Design review of a minibinder against a thioredoxin domain-containing protein

Target, a thioredoxin domain-containing protein: MTKPIPGTAVAQMTLPTVDGGTITLGQPKERWSMLFIYRGRHCPRCKRFLNKLNAVLPAWTDRMDVAVVSADTRQKALEDQKEFGWNFELGFDLSEDQMRALGLYVSEPLSGTETDRVFAEPGAFAIRPDGTLMLVEISNGPAARPDLEELLDGMIFNIENDRPVRGTA

Starting binder: SRQEEHRREVPYYMRRLERIIPQLSPEHYEVLKRRLEELARKVDRDPNMTERDFQKELREYRNLAYEYSDRDEERRRRERR

Co-folded model of the target and the binder:
């Protein structure tokens, strides 16, 4: 498995969103972007994390666009959005190739009742307007996630002070 | 404040709407745009707007956007056949 390389362009890809559009990665945009990857509907810890993100979403979207993506189908993603009232942009159908291109850990379901497809373990990617990777958090399980308050504070500091990307050696 | 949080969310939805313009008919885009603009005005006029009322407006917006996106995608599929 190859870890993401900070300071380089994020792998170019498009991901469908429940809005009917796409999230594009790896090309220039007007704003900073934060991309969160979650395991899917079968992950209660993911839903708790995303509910916390949703509660503080305005603080995030003041400085950057926020998108959340999983390998789930549109139907599953949309049903969860309606159930939990998620206000963030929500993508679906993250493919195995896309998971690997992002450097995410990939899991097979433990049973057919868990889920019906391979899925990504958690990830968080902060992406500069020029499409390059600023910050990455990747874990191989549902219990390891960034602290949202600390991550936001750090990202605001990076943006306001024009901080250089780290981890490039 | 709550009013400032609400003010921040509407532009985020506007940016998302702008990204799906190519997938929408002009009529559907104008309806969605007017809804978000009206919400922005309600937020500005009412510093006491409750979180419940704001979320209701966003939910109604999202449901309509999803409906329009589905109808317009089906129209495009028929045109390609």
């Amino acid at each position: 498995m190859t870890k993401p390389i900070p300071g380089t362009a994020v792998a170019q890809m498009t991901l469908p969103t429940v809005d009917g559009g796409t999230i594009t990665l790896g090309q220039p945009k007007e704003r900073w972007s934060m991309l969160f990857i979650y395991r899917g509907r079968h992950c209660p810890r993911c839903k708790r994390f995303l509910n916390k993100l949703n509660a503080v979403l305005p603080a995030w979207t003041d400085r950057m666009d926020v998108a959340v993506v999983s390998a789930d189908t549109r139907q599953k993603a949309l049903e969860d959005q309606k159930e939990f009232g998620w206000n963030f942009e929500l993508g679906f159908d993250l493919s195995e190739d896309q998971m690997r291109a992002l450097g995410l850990y990939v899991s097979e379901p433990l049973s057919g009742t868990e889920t019906d497809r391979v899925f990504a373990e958690p990830g968080a990617f902060a992406i500069r307007p020029d499409g390059t990777l600023m910050l990455v958090e990747i874990s191989n399980g549902p219990a390891a996630r960034p602290d949202l308050e600390e991550l936001l504070d750090g990202m605001i500091f990076n943006i306001e002070n024009d901080r250089p990307v780290r981890g490039t050696a | 404040s709550r009013q400032e949080e609400h003010r921040r969310e509407v532009p985020y939805y506007m940016r998302r709407l702008e990204r799906i313009i190519p997938q929408l008919s002009p009529e559907h885009y104008e309806v969605l745009k007017r809804r978000l603009e009206e919400l922005a005005r309600k937020v500005d006029r009412d510093p006491n707007m409750t979180e419940r009322d704001f979320q209701k407006e966003l939910r109604e917006y999202r449901n309509l956007a999803y409906e329009y996106s589905d109808r317009d995608e089906e129209r495009r599929r028929r045109e390609r056949r």

Every structure and binding outcome here came from computed predictions, and none was measured.

The first step, Arg8→Ala, removed a helix 1 side chain that lay against target Pro58 and formed a salt bridge with target Asp62. The substitution made predicted binding far weaker than that of the incumbent, the best design so far. No reliable pose emerged, suggesting that the starting interface depended on arginine's reach or charge here.

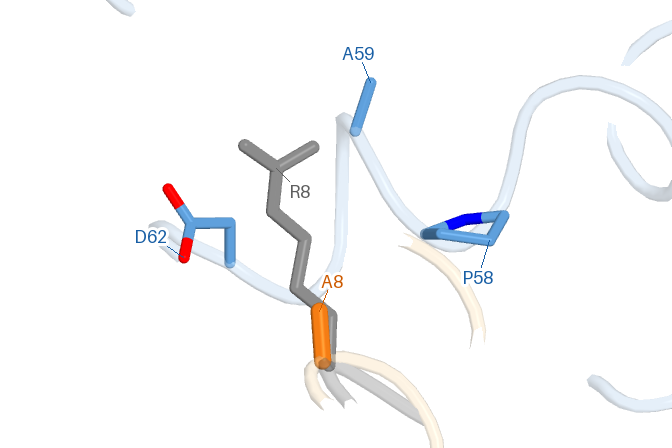
Arg8→Ala overlaid on the incumbent's pose near target Pro58 and Asp62, with the old side chain gray, the new one orange and target residues blue. The close-ups each come from a single predicted structure, whose polar contacts are dashed; some don't hold up in repeat predictions, and the text doesn't count them.

Step two was Tyr12→Phe + Ser69→Thr. Binder Tyr12 rested on target Thr61 and Phe88 and hydrogen-bonded to the backbone of target Val66 and Glu89, while binder Ser69 bonded to the backbone of target Asp19. With both substitutions in place, the binder was predicted to fall far below the incumbent. Its placement was uncertain. Phenylalanine lacks tyrosine's hydroxyl and threonine adds a methyl branch, so either could have disturbed backbone bonding.

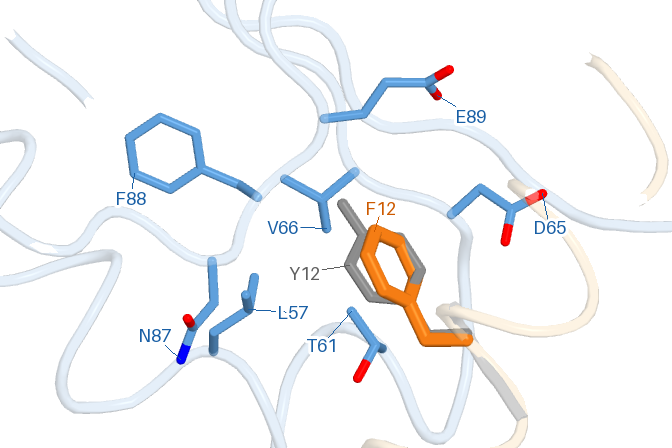
Tyr12→Phe overlaid on the incumbent's pose, with target Thr61, Val66, Phe88 and Glu89.

Next came Tyr66→Val in helix 3, where the tyrosine contacted target Val18, Asp19, Leu78 and Gln81, hydrogen-bonding to the last. Against the incumbent, the variant's predicted standing was far higher, and it became the new incumbent. Valine kept the contact with target Leu78. Fewer contacts did not readily explain the gain, though a compact hydrophobic group may have let the helix settle more comfortably than the bulky ring did.

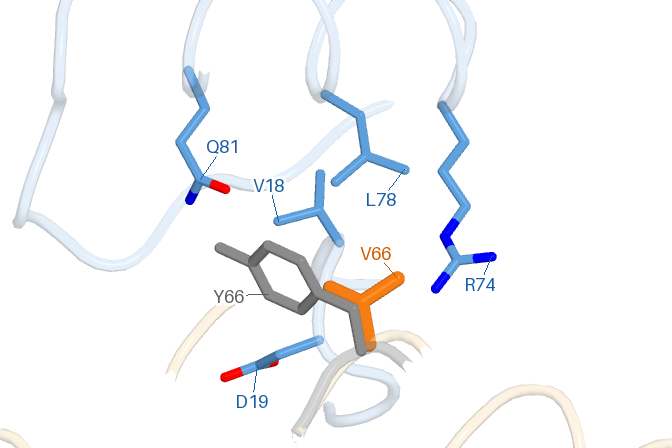
Tyr66→Val beside target Val18, Asp19, Leu78 and Gln81.

Step four combined Tyr12→Phe + Gln23→Lys, altering the tyrosine bonded to the target's backbone and a glutamine that only grazed target Gly20. The predicted consequence for complex formation was a large loss. No dependable pose was found. Tyr12→Phe had now fared badly with two different partners, which pointed to the missing hydroxyl without isolating it.

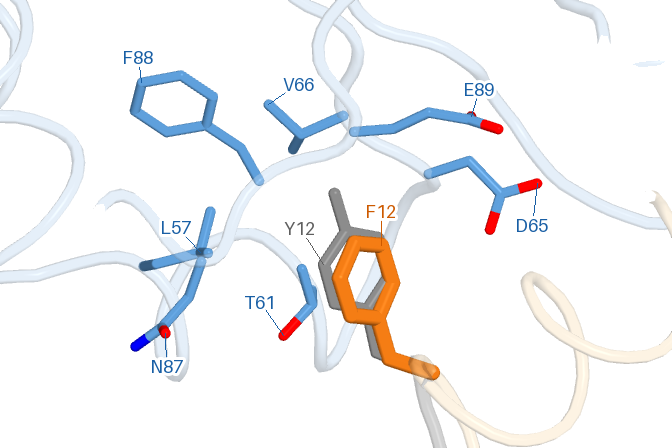
Tyr12→Phe with target Thr61, Val66, Phe88 and Glu89.

In step five, Glu5→Gly + Leu58→Asp replaced a residue resting on target Pro58 and one that brushed target Asn87. The pair made modelled binding much weaker, and the binder could not be placed with confidence. Glycine offers no side chain for packing and tends to loosen helices, while aspartate put a charge in place of a leucine that may have supported the binder's fold. Either could have been responsible.

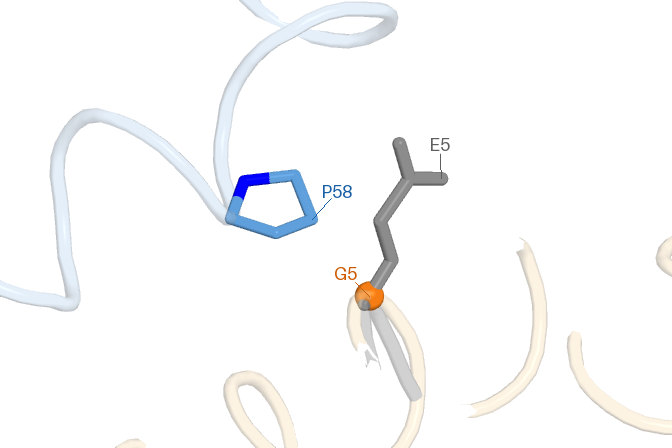
Glu5→Gly overlaid on the incumbent's pose beside target Pro58.

Ser69→Leu then replaced the serine bonded to the backbone of target Asp19. With leucine in place, the binder was predicted to underperform the incumbent. The new side chain lay against target Asp19 and Gly20 but could not hydrogen-bond. Elsewhere, binder Glu9 gained a bond to target Asn87 and binder Gln23 one to the backbone of target Gly20, while binder Arg19 lost its salt bridge to target Asp65. The added packing apparently did not repay the lost polar contacts.

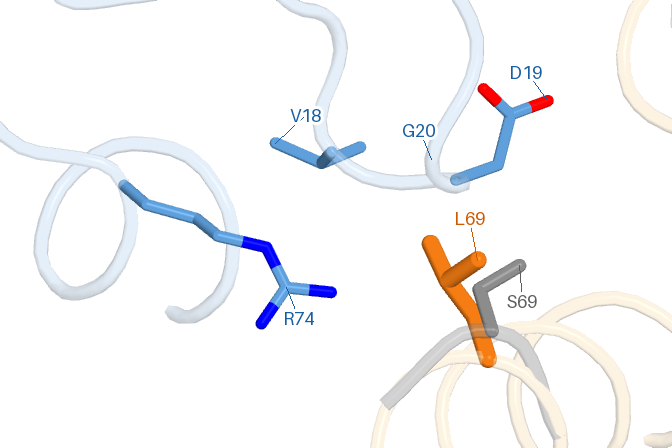
Ser69→Leu beside target Asp19, Gly20 and Arg74.

Step seven, Ser69→Lys, changed the same backbone-bonding serine. This variant's predicted standing was far below the incumbent's. Lysine touched target Gly20 and brought its positive charge close to target Arg74. Binder Tyr13 gained a hydrogen bond to target Asn87, but binder Arg8 lost its salt bridge to target Asp62. Like leucine, lysine gave up serine's bond, and charge repulsion probably added to the cost.

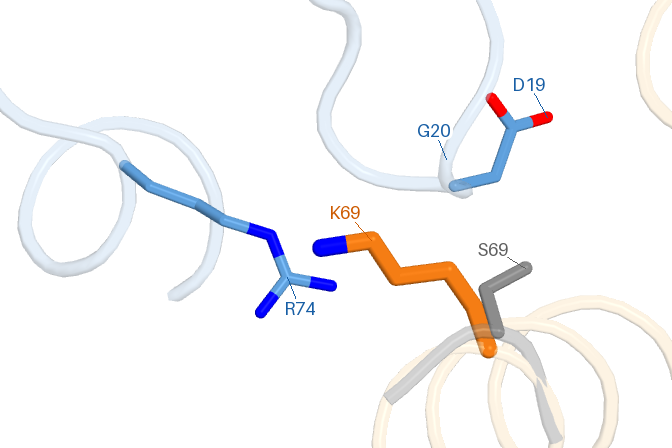
Ser69→Lys beside target Asp19, Gly20 and Arg74.

Step eight was Arg16→Gly + Ile20→Phe. Binder Arg16 formed a salt bridge with target Asp19, bonded to the backbone of target Asn87 and lay along target Glu89, while binder Ile20 rested on target Gly21. The computed effect on complex formation was a large loss, with no trustworthy pose. Glycine stripped away all of the arginine's side-chain interactions, although crowding by phenylalanine could also have contributed.

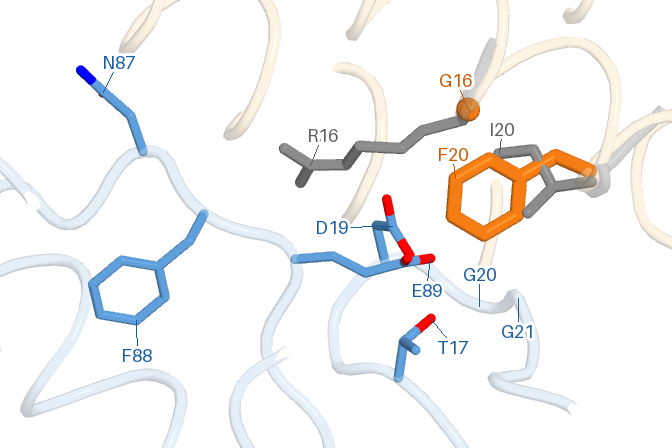
Arg16→Gly + Ile20→Phe overlaid on the incumbent's pose, with target Asp19, Gly21, Asn87 and Glu89.

Arg16→Leu followed, changing only the arginine that spanned target Asp19, Asn87 and Glu89. It made predicted binding far weaker and left the pose unresolved. Leucine suits a helix and can pack, so the loss suggested that this acidic patch needed arginine's charge, length or hydrogen bonding.

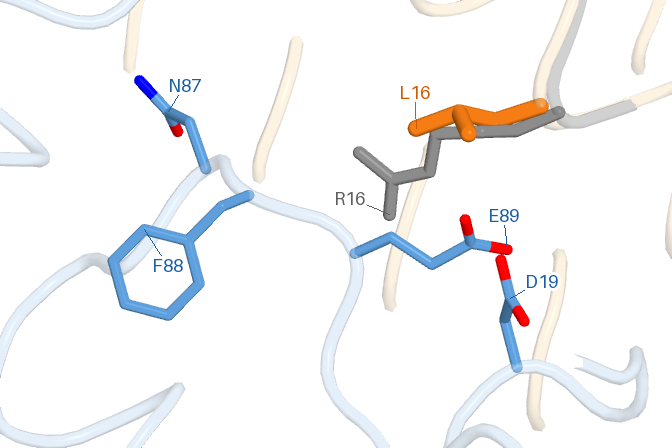
Arg16→Leu overlaid on the incumbent's pose, with target Asp19, Asn87 and Glu89.

Step ten, Arg16→Lys + Ala65→Phe, replaced that arginine along with an alanine at the edge of contact with target Asp19. With these in place, the binder was expected to underperform the incumbent by a wide margin. No convincing pose formed. Lysine kept the charge but may not have reproduced arginine's spread of hydrogen bonds, or the phenylalanine may have been too large for its site.

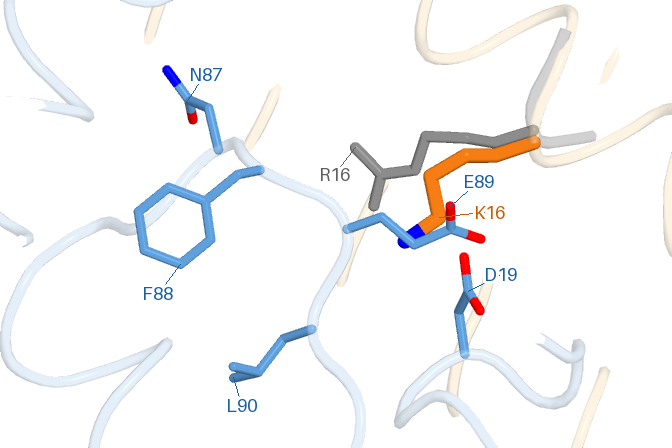
Arg16→Lys overlaid on the incumbent's pose, with target Asp19, Asn87 and Glu89.

Glu5→Leu + Glu9→Leu next changed two glutamates, a helical turn apart, that both lay against target Pro58. The variant was predicted to outperform the incumbent, and both substitutions were carried forward. Each leucine contacted target Pro58, and binder Leu9 also reached target Leu57, while binder Arg8 lost its salt bridge to target Asp62. Nonpolar side chains probably suited this hydrophobic spot better than carboxylates, though neither leucine was tested alone.

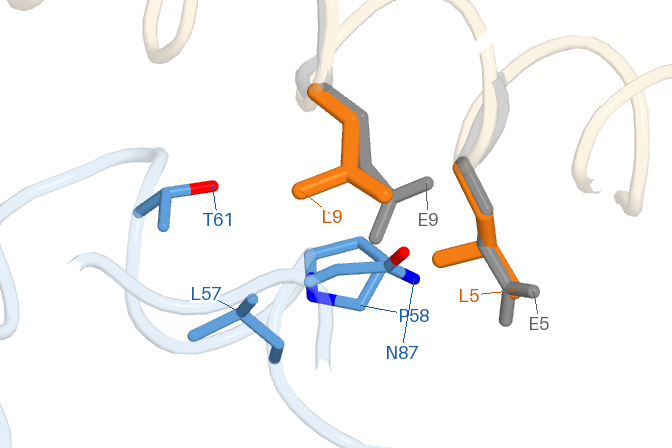
Glu5→Leu + Glu9→Leu with target Leu57, Pro58, Thr61 and Asn87.

Step twelve was Arg8→Ala + Asn63→Asp. Binder Arg8 now only packed against target Pro58 and Asp62, and binder Asn63 skimmed target Lys82. The predicted consequence for complex formation was little or no difference, so the incumbent stayed. Alanine still touched target Pro58, and the aspartate made no lasting contact. The contrast with the first step suggested that the improved interface no longer relied on Arg8, perhaps because the neighboring leucines held this end of the helix.

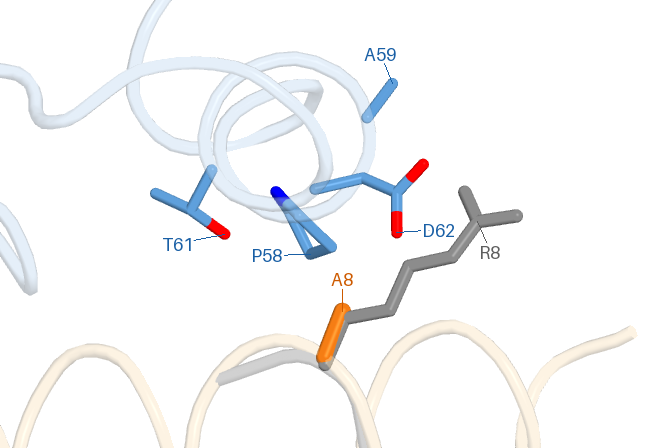
Arg8→Ala with target Pro58, Thr61 and Asp62.

Arg16→Leu + Ala65→Ser came next. In this incumbent, binder Arg16 bonded to the backbone of target Asn87 and lay along target Glu89, without its earlier salt bridge, and binder Ala65 grazed target Asp19. The substitutions made modelled binding weaker. Leucine kept the Glu89 contact but lost the hydrogen bond, while serine stayed as marginal as alanine. The lost bond was the likelier cause, consistent with Arg16→Leu on its own.

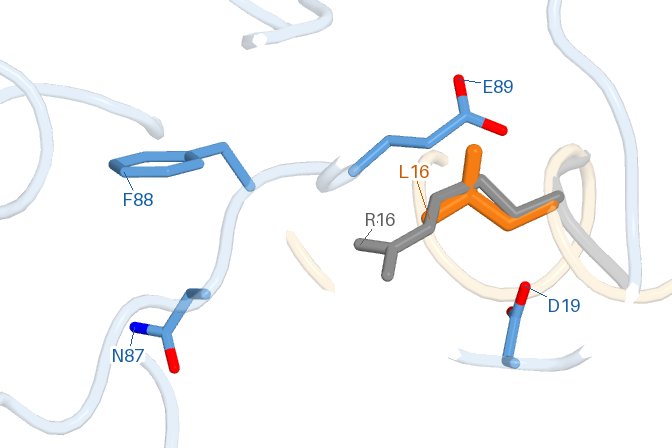
Arg16→Leu with target Asp19, Asn87 and Glu89.

Step fourteen paired Arg8→Ala + Tyr13→Phe. The arginine lay against target Pro58 and Asp62, and the tyrosine packed against target Asn87 and bonded to its backbone. With both in place, the binder roughly matched the incumbent in the prediction and was not adopted. Alanine just reached target Pro58 and Thr61, and phenylalanine kept the Asn87 packing without the bond. Binder Arg62 gained contacts with target Gly85 and Trp86, including a bond to the latter's backbone, which may have compensated.

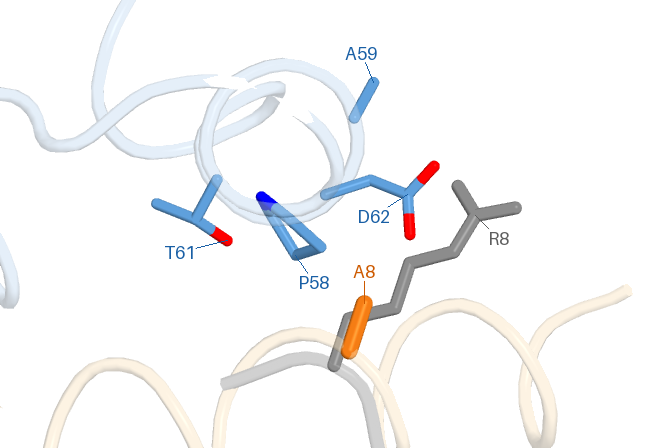
Arg8→Ala with target Pro58, Ala59, Thr61 and Asp62.

Arg59→Ala changed a helix 3 residue that had no persistent contact with the target. Its predicted standing was about level with the incumbent, which was retained. Alanine made no lasting contact either, as expected for a position outside the interface.

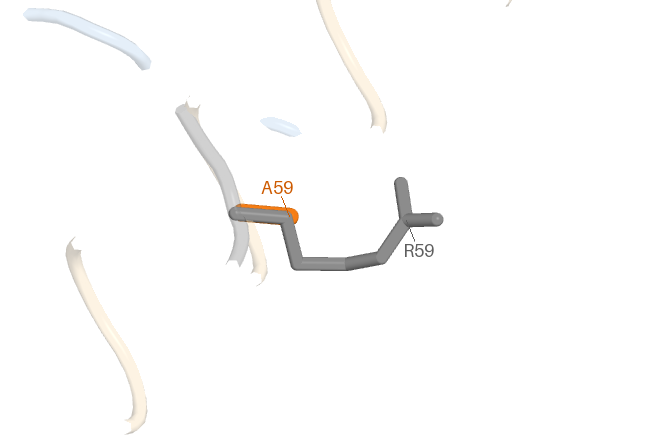
Arg59→Ala, with no target residue close enough to be drawn.

The best design overall carried Glu5→Leu + Glu9→Leu + Tyr66→Val. It was predicted to bind far better than the starting binder, with a confidently modelled interface.

Final binder: SRQELHRRLVPYYMRRLERIIPQLSPEHYEVLKRRLEELARKVDRDPNMTERDFQKELREYRNLAVEYSDRDEERRRRERR

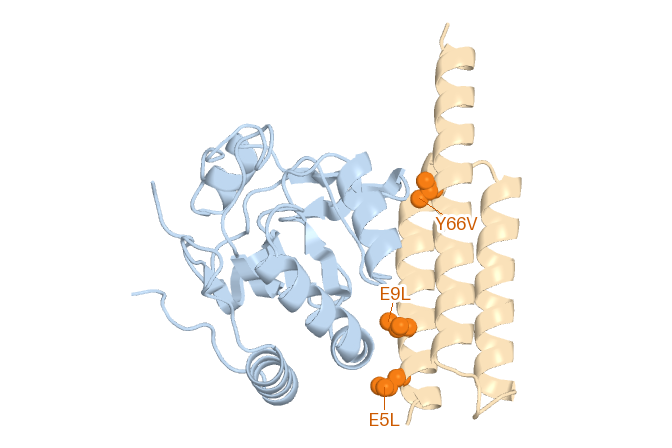
The final complex, with the target pale blue, the binder pale orange and side chains that differ from the start as orange spheres.

For this target, the predictions favored a polar center flanked by hydrophobic contacts. On the binder, that meant leucines at positions 5 and 9 against the target's Leu57–Pro58 patch, and a compact valine at 66 against target Leu78 and Asp19. Between them, they favored keeping binder Arg16 and probably Tyr12, both bonded to the backbone of the target's Asn87–Glu89 loop. Binder position 69 did best with a small serine bonded to the backbone of target Asp19.

The final model also retained salt bridges from binder Arg15 to target Asp65, binder Arg19 to target Asp65 and Glu89, and binder Asp70 to target Arg74, plus hydrogen bonds from binder Gln55 and Arg62 to target Asn87. None of those binder residues was varied. Binder Arg8, Arg59, Asn63 and the Tyr13 hydroxyl appeared dispensable in the improved design. The predictions argued against replacing binder Arg16, keeping bulky tyrosine at 66, or putting a large side chain at 69, especially a positive one near target Arg74.